The target is the allophanate hydrolase C-terminal domain-containing protein from leotiomyceta, and the binder is a nanobody.

Target sequence: MDPNSIDIAVVGAHLSGFPLNKDLTSRGAILLQTTSTSASYRLFVLSNSFPRKPGLCRALNHEDSGAIEVEIWRLPKSEVGSFIETVPSPLGIGTIELKDGTWVKGFICEPYAMQGATEITESGGWRAYTDSLDTPTI

Starting nanobody, with residues numbered sequentially along the chain: EVQLVESGGGLVQAGGSLRLSCAASGSYTFDYVLRWYRQAPGKQRELVASIRYDGRAKYVDSVKGRFTISRDNAENTLYLQMNSLKPEDTAVYYCWDFGLWDDDGDYWGQGTQVTVSS

Modelled complex:
Amino acid sequence: MDPNSIDIAVVGAHLSGFPLNKDLTSRGAILLQTTSTSASYRLFVLSNSFPRKPGLCRALNHEDSGAIEVEIWRLPKSEVGSFIETVPSPLGIGTIELKDGTWVKGFICEPYAMQGATEITESGGWRAYTDSLDTPTI
Amino acid sequence: EVQLVESGGGLVQAGGSLRLSCAASGSYTFDYVLRWYRQAPGKQRELVASIRYDGRAKYVDSVKGRFTISRDNAENTLYLQMNSLKPEDTAVYYCWDFGLWDDDGDYWGQGTQVTVSS
């Protein structure tokens, strides 16, 4: 463990190959791992966000849920303050359970933004969901 | 309010080429998925091509090998290179951006007319 860095799970616009990944790489962050949350999560498409972003939340015990793809990025501690300033409402930084039972800091979403939002939990993540948009439909 | 501005259309002989461009007004940054659509008179708007942020592209069969969709993320611009044009390519061409897409209604610019004479 590098004492001068933190690990952060990203779920949407900060994924490698997505528009806000530069907010990590320009700060010297490095990709450590592609993995998933535990099966206790839900994922939604947020409205009025540019670039478009998902909202991740931990499901209540009675709710259907799934495992959501995340990337774990190692970010220098000296860059954390400026990085957090880029995070808009309704997103915040919380703690996410990974499939191996460990917990990591990561993007979470306030519940008010998920009301009426399209749920995409069954896609398994933002990359899979946005890849489905590339397929032409009749 | 963001506006999509398509340009580069015109009148061209069959077999000719045109290059279309799409820009967004203001400081809006194009999202992960961009597309070109076209609409011929009396027909429904149809998908032509799509492109992801990383440059991977897909095309409908009728334009494969003739059209190339591209994007310049640094310049925030979408392009469609159209070669070997045919009269059936005559249409108004529209760009589309995932970030501006709305379930209640699609967000469209005025488009750019492409007319291919036989």
């Amino acid at each position: 463990m590098d004492p001068n860095s933190i690990d952060i799970a990203v779920v949407g616009a900060h994924l490698s190959g997505f528009p806000l990944n530069k907010d990590l790489t320009s700060r010297g962050a490095i990709l450590l791992q592609t993995t998933s949350t535990s099966a206790s999560y839900r994922l939604f498409v947020l409205s009025n966000s540019f670039p478009r972003k998902p909202g991740l939340c931990r499901a209540l015990n009675h709710e259907d849920s799934g495992a959501i793809e995340v990337e774990i990025w190692r970010l220098p501690k000296s860059e954390v303050g400026s990085f957090i300033e880029t995070v808009p409402s309704p997103l915040g930084i919380g703690t996410i359970e990974l499939k191996d039972g460990t917990w990591v800091k990561g993007f979470i979403c306030e519940p008010y933004a998920m009301q009426g939002a399209t749920e995409i939990t069954e896609s398994g993540g933002w990359r899979a969901y946005t890849d489905s948009l590339d397929t032409p439909t009749i | 309010e963001v506006q999509l501005v398509e340009s580069g259309g015109g009148l061209v002989q069959a077999g000719g080429s045109l290059r279309l461009s799409c820009a967004a007004s203001g400081s809006y940054t194009f999202d992960y998925v961009l597309r070109w659509y076209r609409q011929a008179p009396g027909k429904q708007r149809e998908l032509v091509a799509s492109i992801r942020y990383d440059g991977r592209a897909k095309y409908v069969d009728s334009v494969k090998g003739r059209f190339t969709i591209s994007r310049d993320n640094a310049e925030n611009t979408l392009y469609l290179q159209m070669n070997s044009l045919k009269p059936e390519d005559t249409a108004v061409y529209y760009c589309w951006d995932f970030g501006l897409w709305d379930d209640d209604g699609d967000y469209w610019g005025q488009g750019t007319q492409v007319t291919v004479s036989s």

The structures and the changes in binding described here are all a computational model's predictions; none of them was observed in an experiment.

The first design carried a single mutation in CDR3, F98E. In the reference, the binder's F98 lay against R52, W126, Y129 and L133 of the target, and its backbone made a hydrogen bond to the target's R52. On the matter of F98E, binding was predicted to suffer. The model could not place E98 dependably, so its new contacts are unknown. A likely reason is that a charged side chain was a poor stand-in for an aromatic one beside W126, Y129 and L133. The reference stayed as it was.

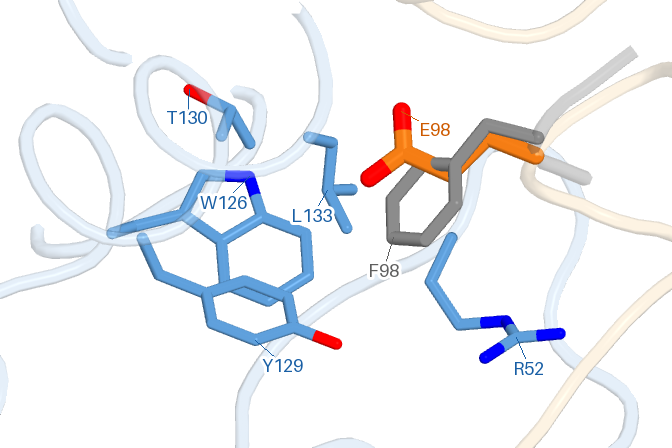
F98E, with the old side chain in gray, the new one in orange, and the target's R52, W126, Y129, T130 and L133 in blue. In every panel, a dashed line is a polar contact in that particular model; the text goes by what most predictions agree on, which may be fewer bonds.

The next design paired Y32R in CDR1 with D54H in CDR2. The binder's Y32 had packed against the target's F18 and T130 and hydrogen-bonded to D131, while D54 had no steady contact with the target. In terms of binding, the pair was a predicted step backward from the reference, which was kept. Neither new residue settled into a pose worth trusting. Arginine's positive charge might seem a good match for D131, but it gives up tyrosine's aromatic ring beside F18, which may have cost more. With two changes made at once, the blame can't be assigned.

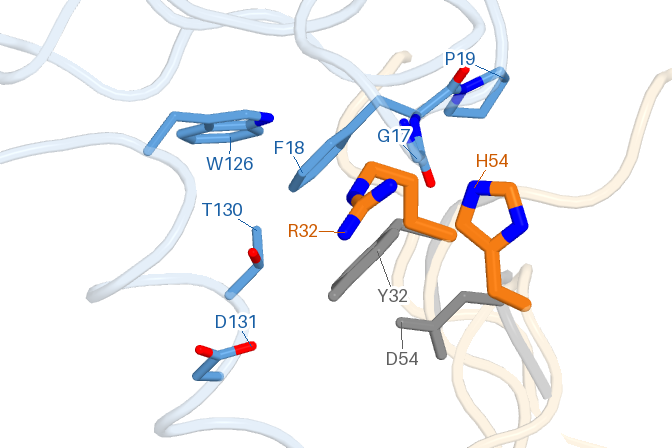
Y32R and D54H laid onto the earlier design's pose, near the target's G17, F18, P19, W126, T130 and D131.

D31A in CDR1 and G99Y in CDR3 came together in the following design. The binder's D31 had sat against the target's P51 and R52, with its side chain hydrogen-bonded to the backbone of R52. G99 had used its own backbone to bond with that same R52. The D31A, G99Y mutant should bind the target less avidly than the reference, so neither mutation was kept. The model gave no reliable position for either residue. Alanine cannot make the hydrogen bond that aspartate's side chain made, which may be part of the story, but the share owed to G99Y is unknown.

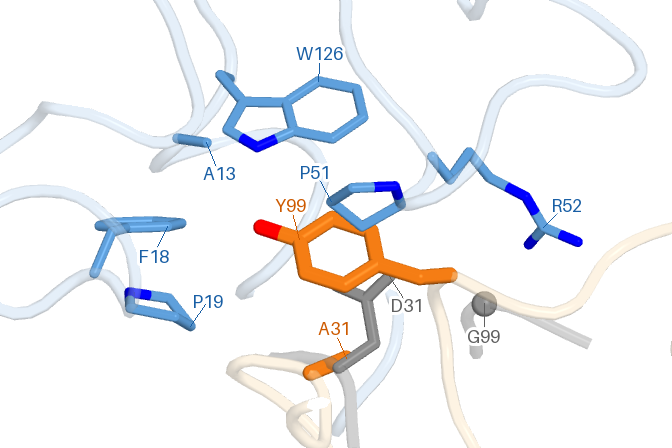
G99Y and D31A, shown with the target's A13, F18, P19, P51, R52 and W126.

Y28F was a much smaller change, removing one hydroxyl group in CDR1. The binder's Y28 had packed against the target's F50. On the matter of Y28F, binding was predicted to improve, and F28 became part of the reference. The new residue kept the same contact with F50. Phenylalanine is the less polar of the two, which probably suits an aromatic neighbor slightly better.

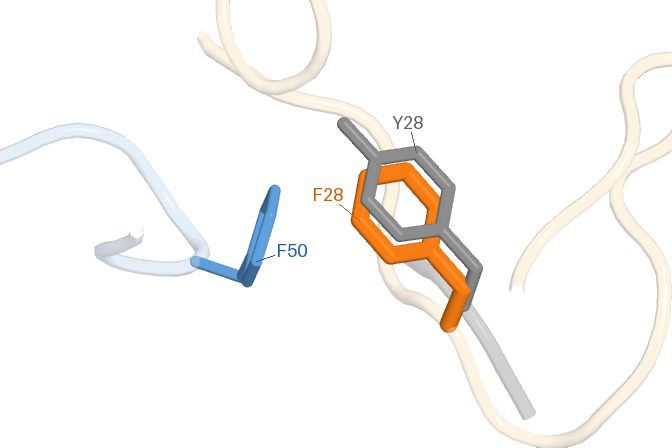
Y28F, facing the target's F50.

Another design combined R56Y in CDR2 with W101P in CDR3. R56 had no steady contact with the target, and W101 had contributed a backbone hydrogen bond to the target's R52. In terms of binding, the pair was a predicted improvement over the reference, and both mutations were carried forward. The contacts don't explain why. Y56 only grazed D134, P101 only skimmed F50 and R52, and the backbone bond from the binder's G99 to R52 disappeared. Nor can the gain be credited to one mutation over the other.

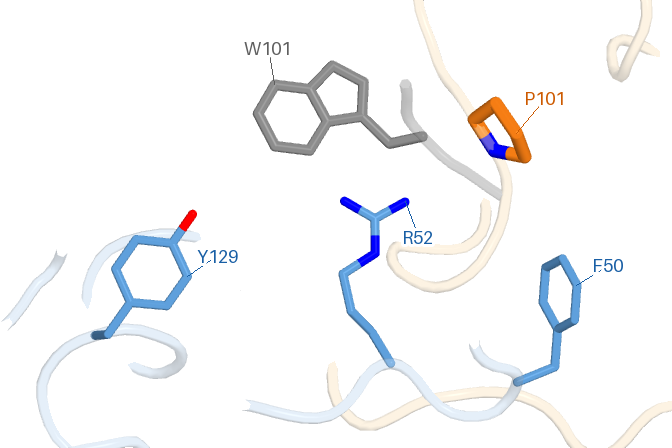
W101P, beside the target's F50, R52 and Y129.

Position 98 came up again with F98Q. In the updated reference, the binder's F98 still made its backbone bond to the target's R52 and packed against R52, W126, Y129, T130 and L133. The F98Q mutant should bind the target far less avidly than the reference, which stayed unchanged. Q98 had no dependable pose. Glutamine is polar and has no aromatic ring, so it probably could not replace what phenylalanine offered to W126, Y129 and L133.

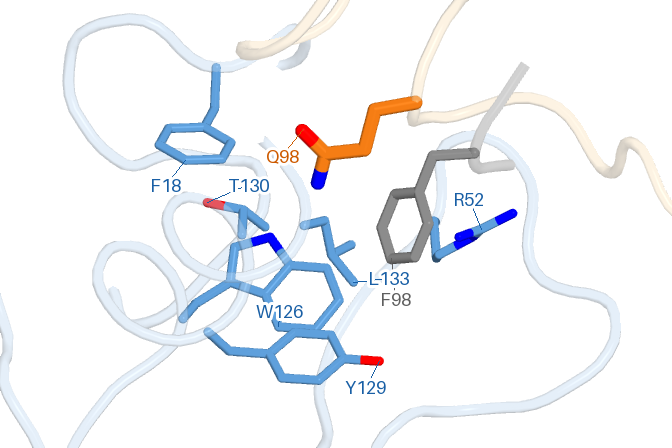
F98Q, among the target's F18, R52, W126, Y129, T130 and L133.

V33F in CDR1 was then combined with Y56L in CDR2. The binder's V33 had packed against the target's L133, and Y56 had done no more than graze D134. On the matter of V33F with Y56L, binding was predicted to improve by a wide margin, and both joined the reference. F33 reached T130, L133 and D134, while L56 had no steady contact. Nearby, the binder's R35 gained a hydrogen bond to T135 and K58 gained one to the backbone of T135. In exchange, Y32 lost its bond to D131, R35 its bond to the backbone of L133, and L47 its contact with P136. Phenylalanine's larger surface is a plausible source of the gain, though the two mutations were never separated.

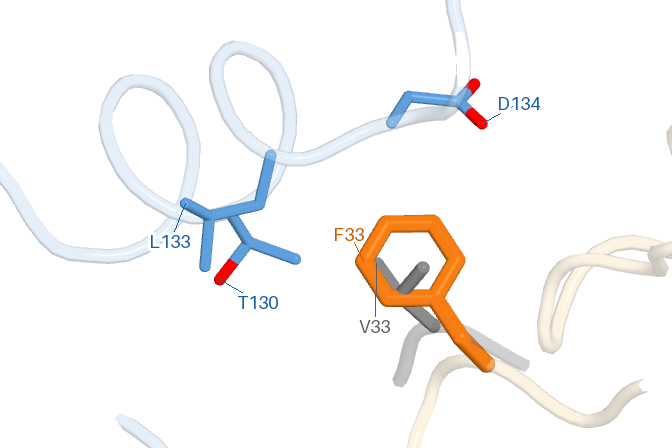
V33F, with the target's T130, L133 and D134.

R52G in CDR2 and L100V in CDR3 made up the next pair. The binder's own R52 had packed against the target's D134 and formed a salt bridge with it, and L100 had rested on the target's F50. In terms of binding, the pair was a large predicted step backward, and the reference held. Neither residue could be placed with confidence. Glycine has no side chain and so cannot form a salt bridge with D134, a likely contributor, but the trimming of L100 may have mattered too.

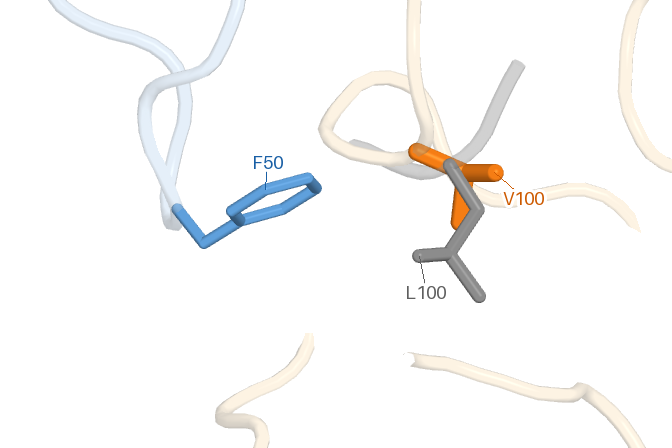
L100V, next to the target's F50.

G99N changed the CDR3 glycine on its own. The binder's G99 had by now only light contact with the target's F50 and R52. The G99N mutant should bind the target far less avidly than the reference, and it was set aside. The model offered no trustworthy pose for N99, so the contacts can't supply a cause. One possibility is that a side chain of any size is hard to accommodate at this position.

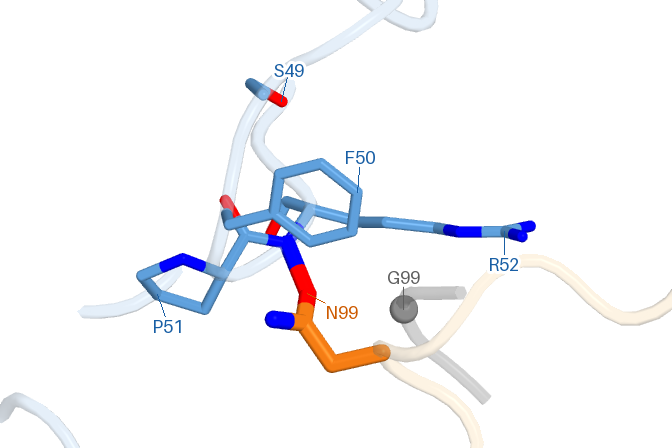
G99N, near the target's S49, F50, P51 and R52.

K58G stripped a long side chain from CDR2. The binder's K58 had formed a salt bridge with the target's D134, hydrogen-bonded to the backbone of T135, and packed against T135 and I138. On the matter of K58G, binding was predicted to suffer badly, so K58 stayed. G58 merely brushed P136 and T137. S50 picked up a contact with P136, but Y32 let go of T130, F33 of D134, and R35 of its hydrogen bond to T135. Losing the positive charge opposite D134 is the most likely reason.

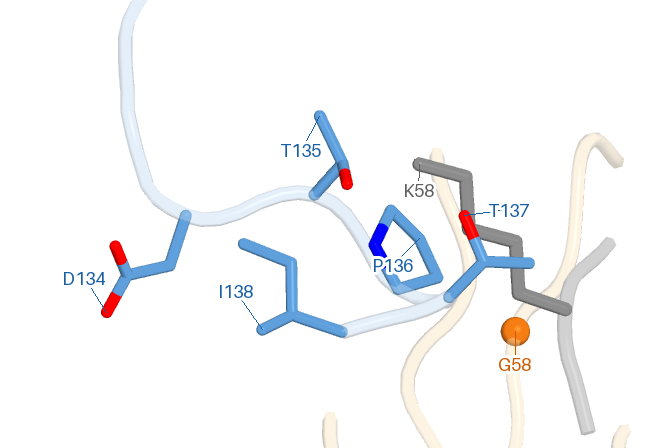
K58G, with the target's D134, T135, P136, T137 and I138.

K58I tested the same position, with the same starting contacts, using a side chain that has bulk but no charge. In terms of binding, K58I was a predicted step backward from the reference, and lysine was kept again. I58 made only faint contact with the target's D134 and P136, and the binder's R35 once more lost its bond to T135. Isoleucine cannot form a salt bridge with D134, which fits the result for glycine as well.

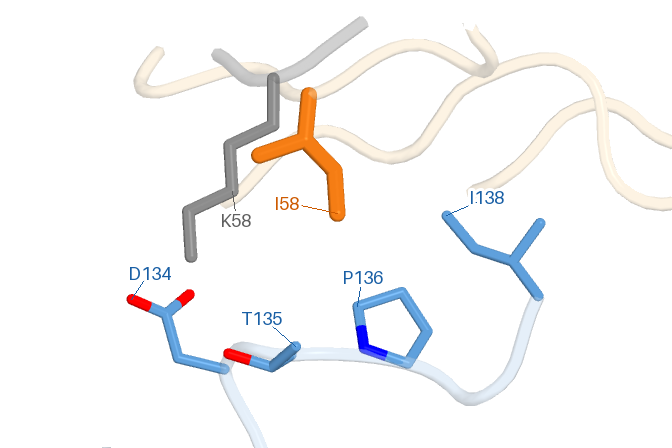
K58I, with the target's D134, T135, P136 and I138.

D31V returned to CDR1. The binder's D31 was packing against the target's P51 and hydrogen-bonding to the backbone of R52. The D31V mutant should bind the target far less avidly than the reference, so D31 remained. V31 had no reliable pose. Valine's nonpolar side chain can't make that hydrogen bond, and it has no negative charge to offer the arginine.

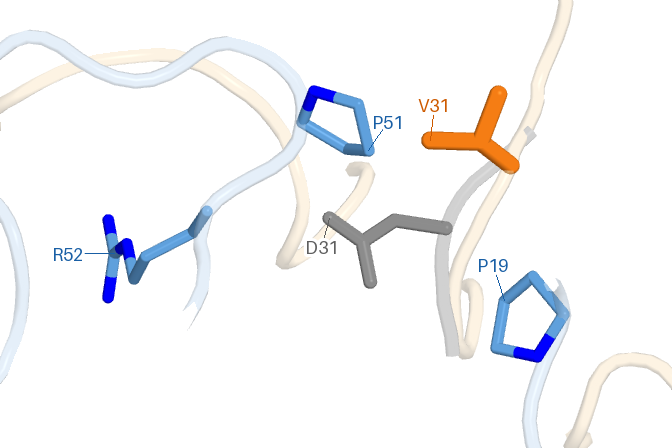
D31V, close to the target's P19, P51 and R52.

F33Y was tried together with L100K. The binder's F33 had packed against the target's T130, L133 and D134, and L100 against F50. On the matter of F33Y with L100K, binding was predicted to suffer heavily, and neither was kept. The contacts hardly account for this. Y33 kept all three neighbors and added a hydrogen bond to the backbone of T130, and K100 still lay on F50. The one listed loss was the R35 bond to T135. Putting a charge where a nonpolar side chain had met F50 may have hurt, but the pair leaves that open.

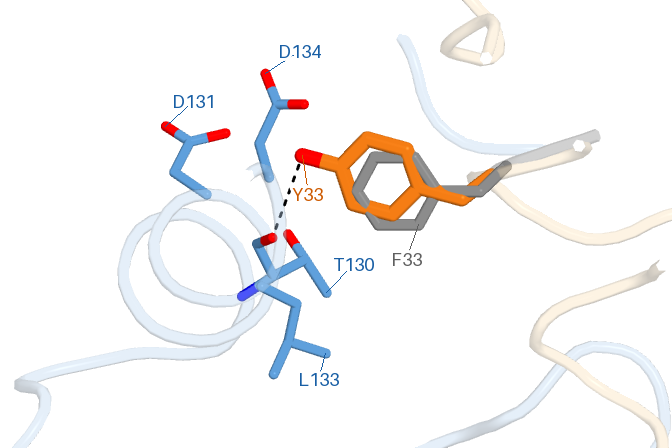
F33Y, among the target's T130, D131, L133 and D134.

Y53H and Y59F altered two tyrosines at once. The binder's Y53, in CDR2, had packed against the target's G17, F18 and P19, while Y59 had just grazed I138. In terms of binding, the pair was a predicted step backward, and both tyrosines stayed. H53 held on to F18 and P19 but lost G17, F59 had no steady contact, and R35 again lost its bond to T135. Histidine is smaller and more polar than tyrosine, so it may cover this patch less well, though Y59F could also have contributed.

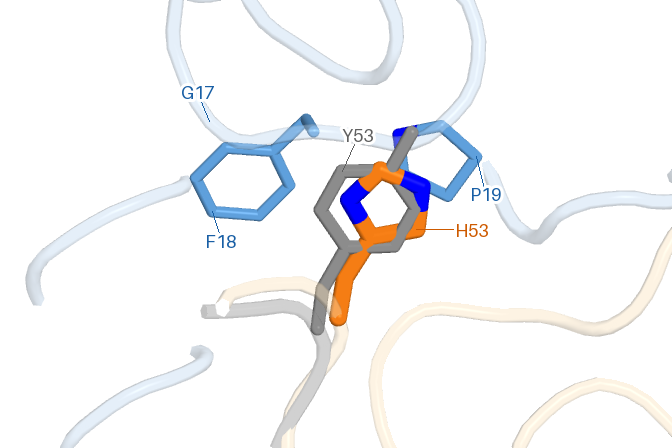
Y53H, against the target's G17, F18 and P19.

F98E then reappeared, this time on the updated reference. Here the binder's F98 packed only against the target's R52 and L133, along with its backbone bond to R52. The F98E mutant should bind the target more avidly than the reference, and E98 was carried forward. E98 itself barely met R52, but the binder's D31 now packed against R52 and formed a salt bridge with it, and T29 reached L20. D31 lost its contact with P51, and R35 and K58 lost their hydrogen bonds at T135. A negative charge near R52 plausibly helps once F98 no longer has W126 and Y129 to lean on, which would square this result with the opposite one on the starting design.

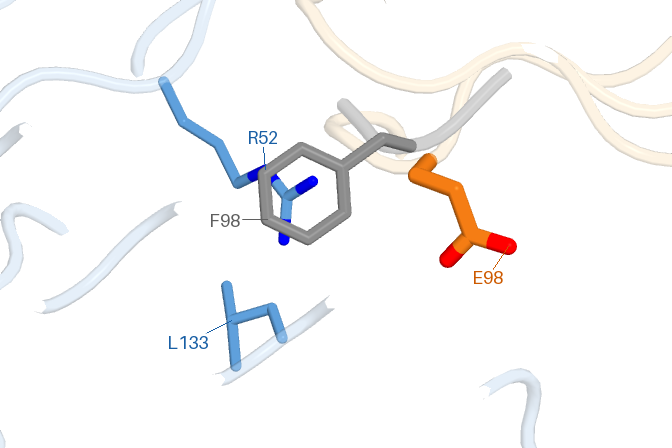
F98E on the updated reference, with the target's R52 and L133.

F33W enlarged the CDR1 aromatic. The binder's F33 was packing against the target's T130, L133 and D134. On the matter of F33W, binding was predicted to suffer badly, and F33 was retained. W33 kept L133 and D134 and hydrogen-bonded to the backbone of T130. Y32 gained a bond to D131, R35 one to the backbone of L133, and K58 packed against D134. Against that, L47 lost I138, and the binder's R52 lost its salt bridge with D134. Tryptophan may simply be too large here, at the expense of its neighbors' contacts.

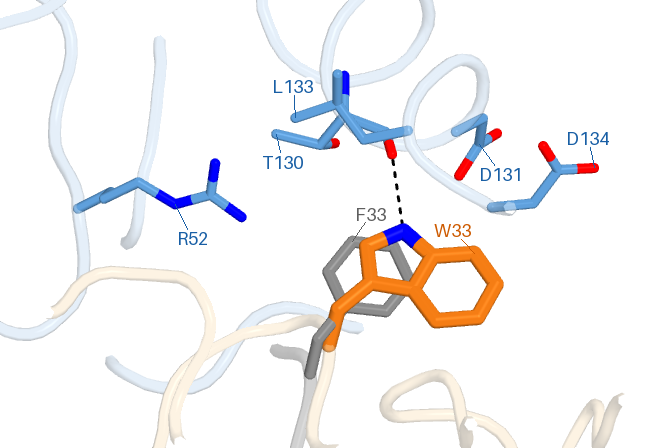
F33W, with the target's R52, T130, D131, L133 and D134.

The best design overall was therefore the one carrying Y28F, V33F, R56L, F98E and W101P, predicted to bind far better than the starting nanobody: EVQLVESGGGLVQAGGSLRLSCAASGSFTFDYFLRWYRQAPGKQRELVASIRYDGLAKYVDSVKGRFTISRDNAENTLYLQMNSLKPEDTAVYYCWDEGLPDDDGDYWGQGTQVTVSS

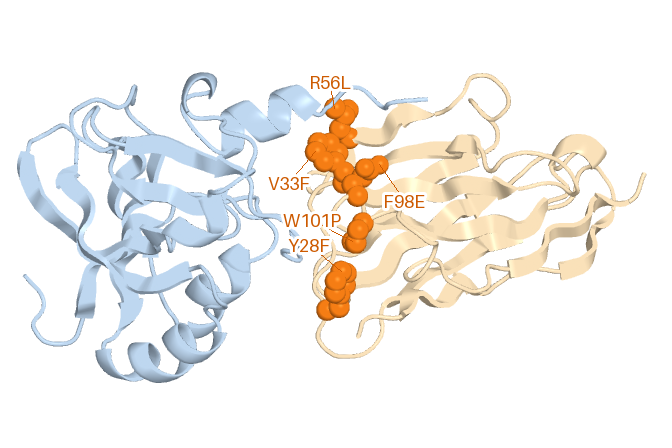
The whole final complex, with the target in pale blue, the binder in pale orange, and the side chains that differ from the start as orange spheres.

What does this target want from a binder? The predictions favor positive charge facing its acidic residues D131 and D134. K58 has the clearest support, since both uncharged replacements were predicted to hurt, and the binder's R52 probably plays a similar role, though it was only changed alongside L100. They also favor an acid at position 31 for the target's R52; valine alone was costly there, and alanine fared poorly as part of a pair.

Around the target's F50 and L133, nonpolar side chains look best. Phenylalanine was favored over tyrosine at 28, and at 33 it did better than tryptophan, while its advantages over valine and tyrosine were seen only in pairs. L100 on F50, and the aromatics Y32 and Y53 near F18, seem worth keeping, with the same caveat. Glycine is the safer choice at 99. Position 98 depends on its surroundings: glutamate helped only after other parts of the interface had changed, and glutamine was predicted to do badly. The gains that came with proline at 101 and leucine at 56 arrived in company, so neither is a rule. Above all, the predictions advise against removing the charges that meet D134 and R52, or adding bulk at positions 33 and 99 on the assumption that more contact means tighter binding.